The target is a MarR family protein from Natrialbaceae, possibly a single domain of it.

Target sequence: MPEQLPEKVADEPPAARLVYLALEDGPMTVEEIVDCTGLSKKSIRDSGRLLENKGVLEIKTHPRDARKGQYRRHRSSW

Starting nanobody, numbered sequentially along the chain: QVQLVESGGGLVQVGGSLRLSCVVSGSISVLLLMGWYRQAPGKRREMVADIGPLGGATYAGSVKGRFTISRDNAKKTSYLQMNNVKPEDTGVYYCRLRRAKSYWGQGTQVTVSS

A model of the two together, with the target as the first chain:
């Protein structure tokens, strides 16, 4: 991977690493992450919770649809 | 700044082959979904093929069995191998990179002649 992953992410499962890398450009919904990675929704949600627990990712309500989660890198991980 | 540059377009005879390339440049760590779309005169832009970061490929029914999409992550490049081309394959072919938003190339013309 061209970008060096943070220590908190580097040893995580491949799916979690891919989810983190996908968010480089900005926030995404689960559906958008599915579309651009091919990971299952379950894998993305599991990875999201894992990364959120480590403080490198946050999951917020989508500003235009409260039923959707929006995944983004935590600003301090920039 | 992310840029996509297509190459390999041109004139090809019916039944012939052509290989398109799309090189991605700019400050990004990983390519995600890459794809090829095409637009014939008077028609909507349509998907031709997609390939994900894990290698899974999807094709439009009209090109399945004739076209092959591939990618080289080290070169940040996707390829579209077009075999057994038909007149209906004529159009402008656009490379797409899908991340949080989509990035598009400017297109390369493919013209199939008899």
């Amino acid at each position: 991977m061209p970008e060096q992953l943070p220590e908190k992410v580097a040893d995580e499962p491949p799916a979690a690493r891919l989810v983190y890398l996908a968010l480089e450009d900005g926030p995404m919904t689960v559906e958008e992450i599915v579309d651009c990675t091919g990971l299952s929704k379950k894998s993305i949600r599991d990875s999201g919770r894992l990364l959120e627990n480590k403080g490198v990712l946050e999951i917020k309500t989508h500003p235009r649809d409260a039923r959707k989660g929006q995944y983004r890198r935590h600003r301090s991980s920039w | 700044q992310v840029q996509l540059v297509e190459s390999g377009g041109g004139l090809v005879q019916v039944g012939g082959s052509l290989r398109l390339s799309c090189v991605v440049s700019g400050s990004i760590s990983v390519l995600l979904l890459m794809g090829w779309y095409r637009q014939a005169p008077g028609k909507r832009r349509e998907m031709v093929a997609d390939i994900g970061p894990l290698g899974g490929a999807t094709y439009a029914g009209s090109v399945k069995g004739r076209f092959t999409i591939s990618r080289d992550n080290a070169k940040k490049t996707s390829y579209l191998q077009m075999n057994n081309v038909k007149p209906e394959d004529t159009g402008v072919y656009y490379c797409r990179l899908r991340r949080a938003k989509s990035y598009w190339g400017q297109g390369t013309q493919v013209t199939v002649s008899s």

All the structures and outcomes here came from computation, and none was measured in a lab.

The first step was I28N, and predicted binding went down. The nanobody's Ile28, in CDR1, had only grazed the target's Glu24, yet with a polar asparagine there the model found no convincing way to dock it. So faint a contact did not explain the loss.

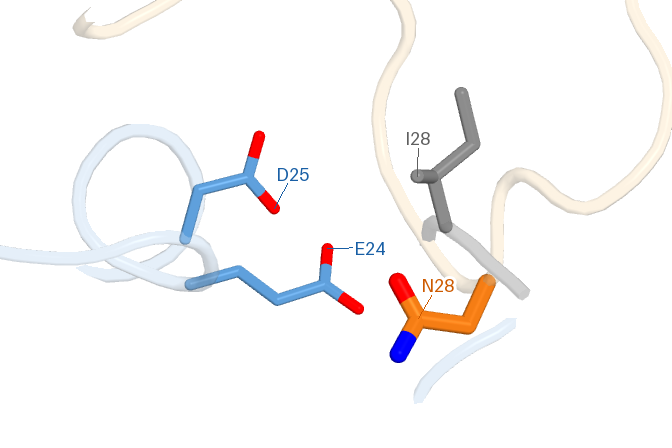
I28N overlaid on the earlier pose near the target's Glu24 and Asp25, with the old side chain gray, the new one orange and target residues blue. Only one of the repeated predictions is pictured each time, with dashes for its possible hydrogen bonds; the description keeps to bonds found in a majority of the models.

There was reason to expect that the next mutation, S29Y, weakened binding. Ser29 in CDR1 had hydrogen-bonded to the target's Glu3 and Glu24, and the tyrosine variant had no reliable pose. Tyrosine also carries a hydroxyl, but at the end of a ring that probably held it too far out.

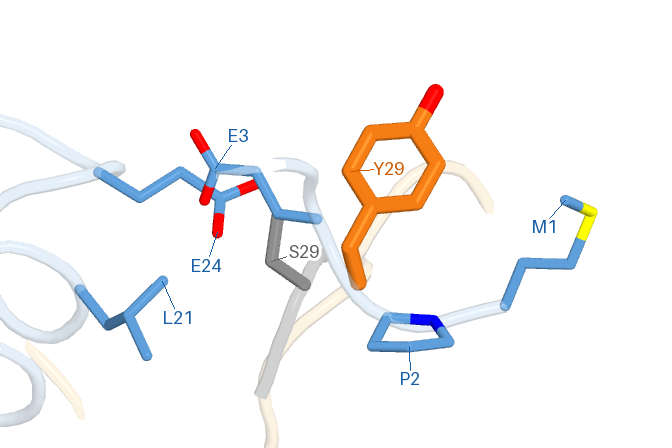
S29Y beside the target's Pro2, Glu3 and Glu24.

With Y103I, the modelled complex weakened. Tyr103 in CDR3 had just brushed the target's Asp25, and the isoleucine version could not be placed with confidence. Losing a hydroxyl near that acid may have mattered, though the original contact was slim evidence.

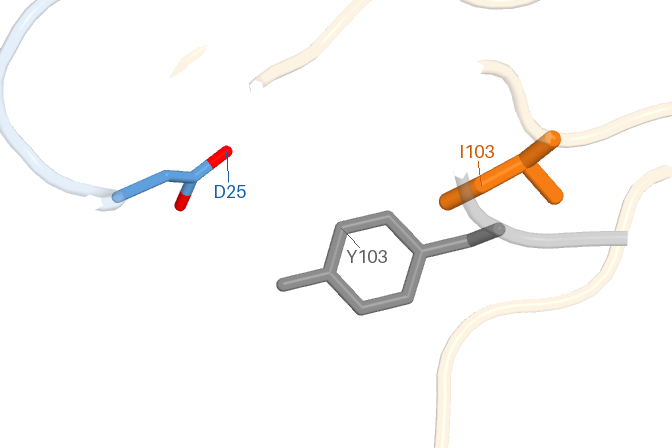
Y103I next to the target's Asp25.

For L32F, computed binding fell. Leu32 in CDR1 had nestled against Ala22 and Cys36, both on target helices. Phenylalanine kept the hydrophobic character but gave no dependable pose, which suggested that a broad, rigid ring fitted this spot poorly.

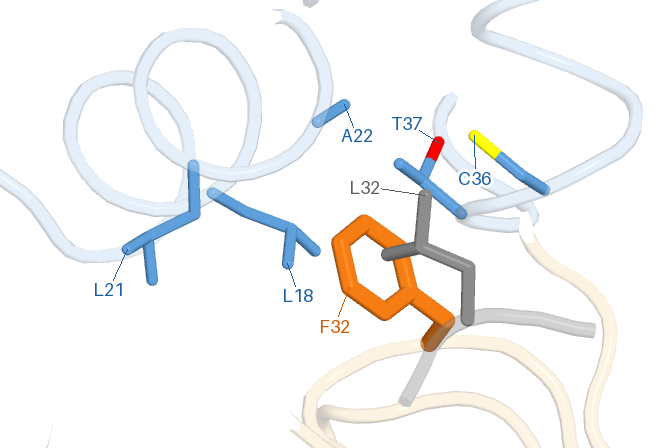
L32F among the target's Leu18, Ala22 and Cys36.

Pairing L33K with A100Y was expected to make binding weaker. Leu33 in CDR1 had rested on the target's Cys36 and shared a backbone hydrogen bond with it, while Ala100 in CDR3 lay against the target's Asp25 and Met28. The variant's docking was uncertain, and either the new charge or the new ring could have been responsible.

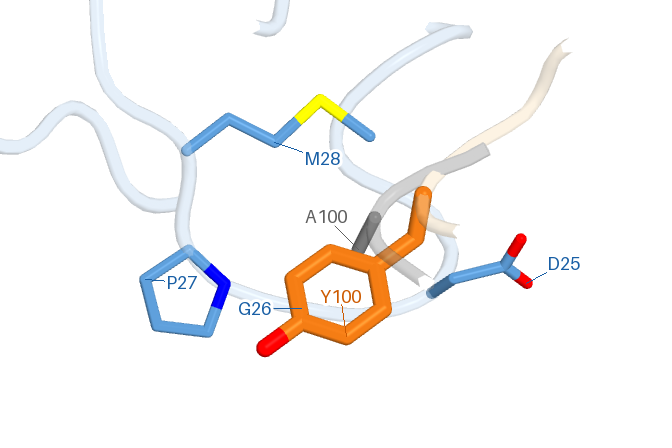
A100Y, one of this step's mutations, by the target's Asp25 and Met28.

When A100Y came with Y103K instead, the predicted complex weakened. Both nanobody positions had bordered the target's Asp25. A lysine might in principle pair with that acid, but no trustworthy pose emerged, and the two mutations' effects could not be separated.

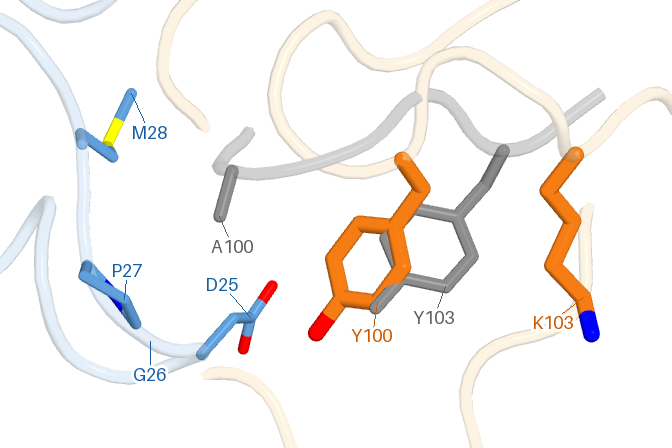
A100Y and Y103K overlaid on the earlier pose, along the target's Asp25 to Met28.

L32G sent modelled binding down. Glycine removed the side chain that had covered the target's Ala22 and Cys36, and the nanobody no longer docked convincingly. Taken with the phenylalanine result, this pointed to a site that needed filling with something of leucine's size and shape.

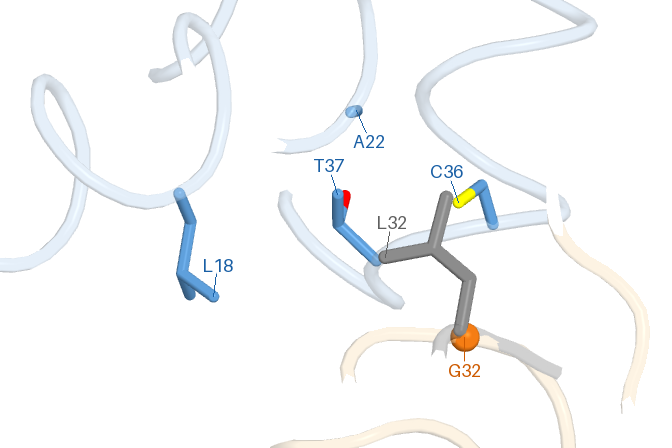
L32G facing the target's Ala22 and Cys36.

There was reason to expect that S29T left binding about the same. Threonine still leaned on the target's Glu3 and hydrogen-bonded to Glu24, although serine's hydrogen bond to Glu3 and its backbone bond to Glu24 were gone. A short side chain with a hydroxyl appeared to be enough. With no clear gain, the current lead kept its serine.

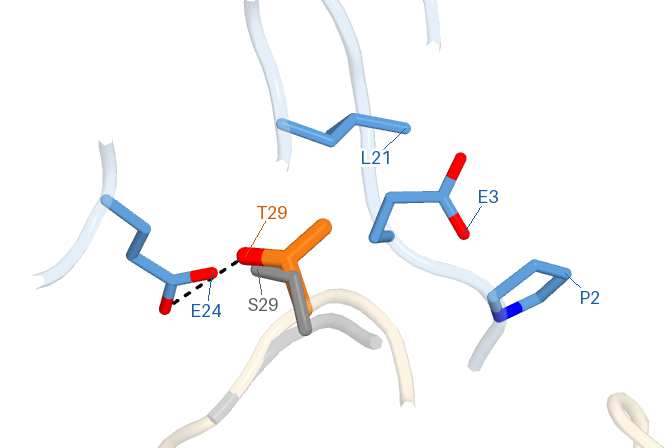
S29T near the target's Glu3 and Glu24.

Owing to R99K, the computed complex weakened. Arg99 in CDR3 had formed salt bridges with the target's Glu24 and Asp25 and also lain against Asp25. Lysine preserved the charge but yielded no reliable pose, so a positive charge alone was evidently not sufficient.

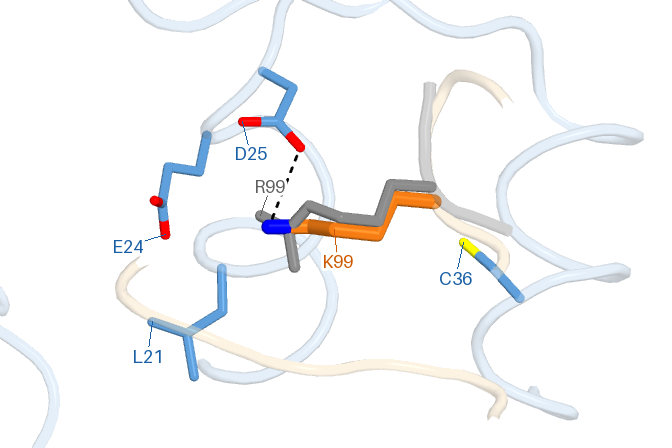
R99K beside the target's Glu24 and Asp25.

With A100F, predicted binding dropped. The nanobody's alanine had sat against the target's Asp25 and Met28, and a phenylalanine in its place left the docking unresolved. Made alone, this mutation gave more direct evidence that a stiff ring was awkward beside that loop.

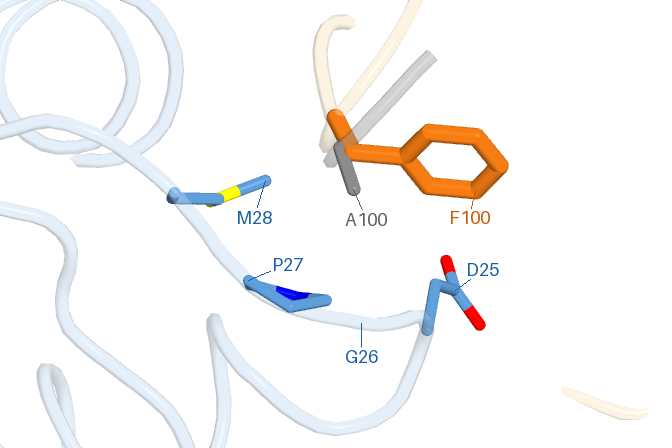
A100F along the target loop from Asp25 to Met28.

R99Y and A100W together were expected to weaken binding. They put neighboring aromatics into CDR3, where arginine had paired with the target's Glu24 and Asp25 and alanine had met Asp25 and Met28. The model could not settle on a pose. Crowding was plausible, but could not be pinned on either ring.

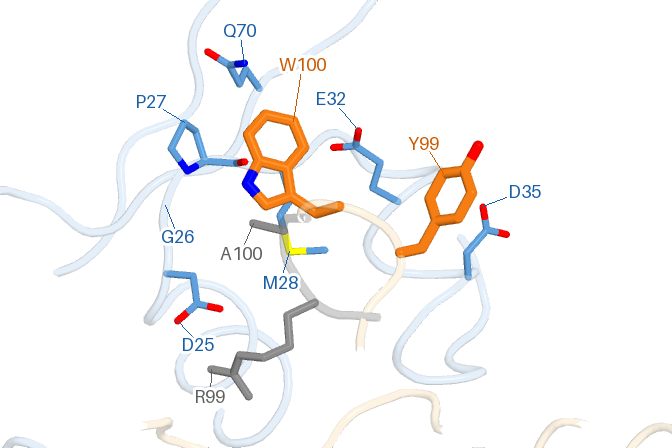
R99Y and A100W overlaid on the earlier pose, near the target's Asp25, Met28 and Asp35.

After S29Y was combined with R99W, the modelled complex weakened. The nanobody's Ser29 and Arg99 had both made polar contacts with the target's Glu24, and their replacements gave no credible docking. Since S29Y had already lowered the prediction alone, this step said little about tryptophan.

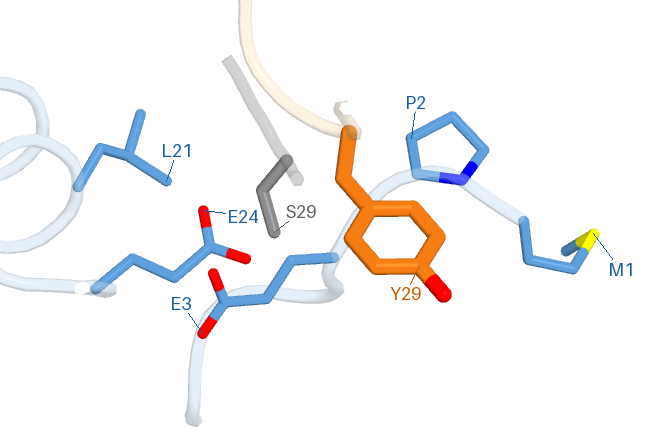
S29Y, one of this step's mutations, near the target's Glu3 and Glu24.

For I28L, predicted binding went up. Where isoleucine had skimmed the target's Glu24, leucine lightly touched both Glu24 and Asp25. Moving the branch one carbon outward may have eased the fit of CDR1 while keeping the hydrophobicity that asparagine lacked, but such light contacts hardly accounted for the gain. This variant became the current lead.

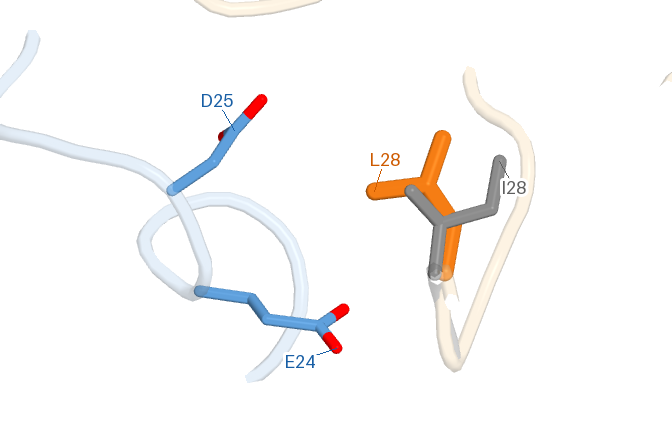
I28L beside the target's Glu24 and Asp25.

There was reason to expect that adding S27L and L32T made binding far weaker. In CDR1, Ser27 had been at the fringe of the target's Glu24, while Leu32 covered Ala22 and Cys36. No convincing pose remained. A shorter, more polar residue at 32 was the natural suspect given the earlier steps, though S27L may have contributed.

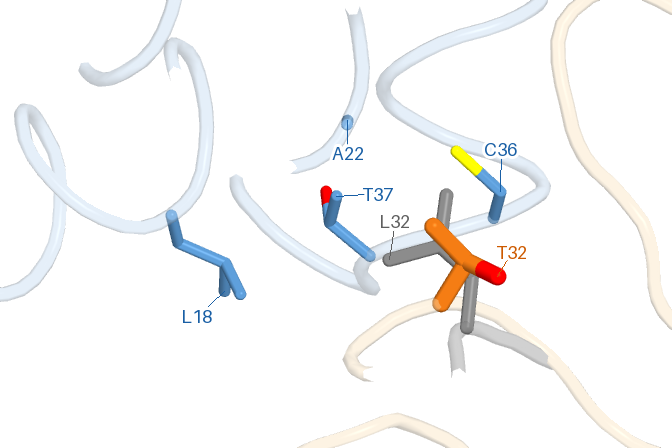
L32T, one of this step's mutations, facing the target's Ala22 and Cys36.

Owing to R99M, the predicted complex strengthened greatly. Methionine gave up arginine's salt bridges to the target's Glu24 and Asp25 and simply lay against Asp25. Meanwhile the nanobody's Leu32 picked up the target's Met28, and its Ala100 gained packing against Asp25 and Gly26.

Exposed salt bridges often earn little, because their charges must shed water to form them. A flexible, uncharged chain may have let the surrounding loops settle closer, which would also fit the poor showing of the charged lysine. R99M joined I28L in the current lead.

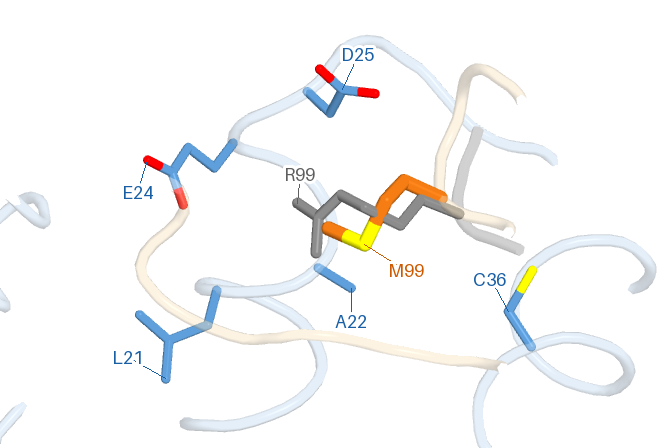
R99M near the target's Leu21, Glu24 and Asp25.

With S27A and S29Y, computed binding fell sharply. Ser27 of the nanobody had grazed the target's Glu24, and Ser29 had hydrogen-bonded to Glu24 and the backbone of Glu3. Neither replacement kept a lasting contact, and the pose shifted. The nanobody's Leu32, Leu54 and Lys101 lost their packing against the target's Met28, Leu39 and Asp25, respectively. This was consistent with Ser29 anchoring CDR1, although S27A was never tested alone.

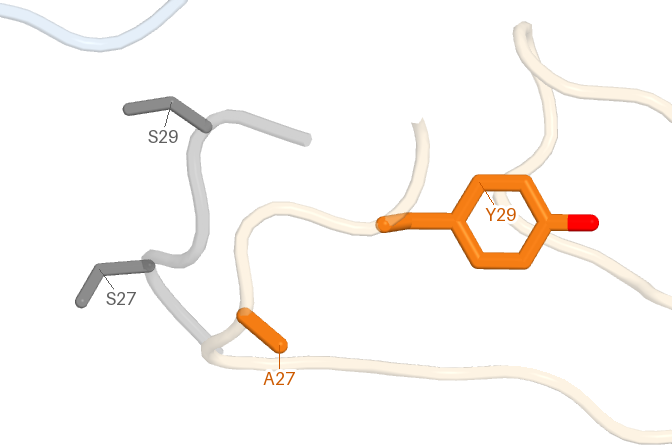
S29Y and S27A, with the old binder overlaid on the new pose and no target residue near enough to draw.

There was reason to expect that G52Q and P53Y, both in CDR2, made binding stronger. Gly52 had made no lasting contact, whereas glutamine hydrogen-bonded to the target's backbone at Val34 and Asp35 and lay across Cys36, Thr37 and Gly38. Pro53 had rested on the target's Thr37, and tyrosine covered both Thr37 and Leu18 while forming a backbone hydrogen bond with Cys36. The nanobody's Leu54 gained packing and a backbone bond with Thr37, though its Ala100 lost touch with the target's Met28.

The end of a helix exposes backbone carbonyls, which likely suited glutamine's amide, and replacing proline freed a backbone NH. Neither mutation could be credited alone, and both entered the current lead.

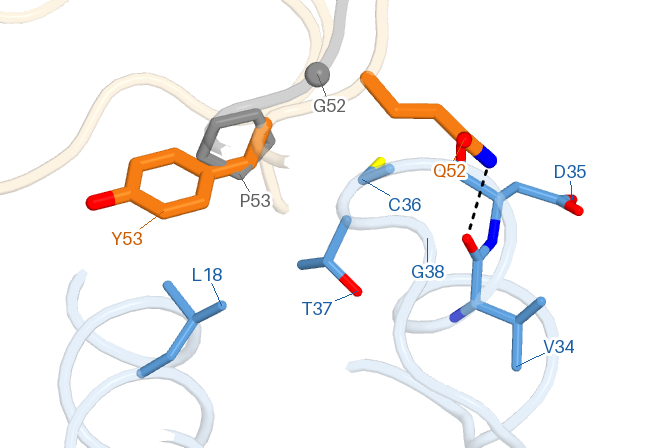
G52Q and P53Y against the target's Leu18 and the stretch from Val34 to Gly38.

With A100K, the modelled complex held about as before. Alanine had touched the target's Asp25 and Gly26. Lysine extended over Pro27 and Met28 too, hydrogen-bonded to the Pro27 backbone and made a salt bridge with Glu32, while the nanobody's Leu28 lost its packing on Asp25. The position apparently had room for a long, flexible chain, but the added contacts brought no clear gain, and the alanine stayed.

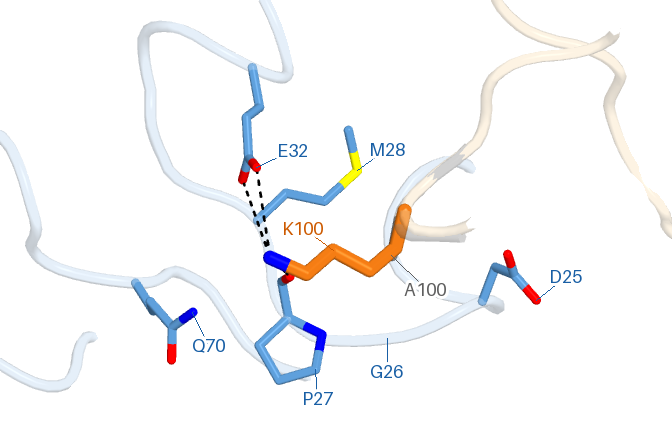
A100K alongside the target's Asp25 to Met28 and Glu32.

The best design overall carried I28L, G52Q, P53Y and R99M. It was predicted to bind far better than the starting nanobody, with a confidently modelled interface.

Final sequence: QVQLVESGGGLVQVGGSLRLSCVVSGSLSVLLLMGWYRQAPGKRREMVADIQYLGGATYAGSVKGRFTISRDNAKKTSYLQMNNVKPEDTGVYYCRLRMAKSYWGQGTQVTVSS

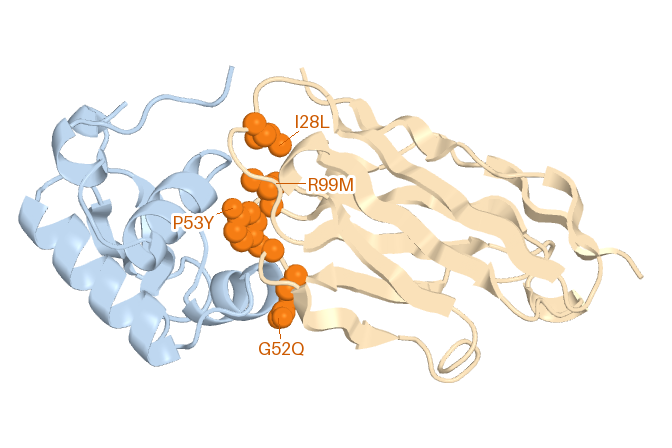
The final complex, with the target pale blue, the nanobody pale orange and side chains that differ from the start as orange spheres.

For this target, the predictions favored close packing and well-placed hydrogen bonds over extra charge pairs. In CDR1, that meant leucine at 28 beside the target's Asp25, serine or threonine at 29 for its Glu3 and Glu24, and leucine at 32 against its Ala22, Met28 and Cys36. In CDR2, they favored Gln52 and Tyr53 as a pair, which with Leu54 gripped the target's backbone from Val34 to Thr37.

In CDR3, they favored methionine at 99, alanine or lysine at 100 and tyrosine at 103, all against the target's Asp25. The nanobody's Arg98 bridged to the target's Asp35 and its Val30 rested on Leu21, though neither was varied.

The predictions argued against asparagine at nanobody position 28, tyrosine at 29, phenylalanine or glycine at 32, lysine at 99, aromatic rings at 100 and isoleucine at 103. Even beside the target's acidic Glu24 and Asp25, the best predicted choice at 99 was a side chain with no charge.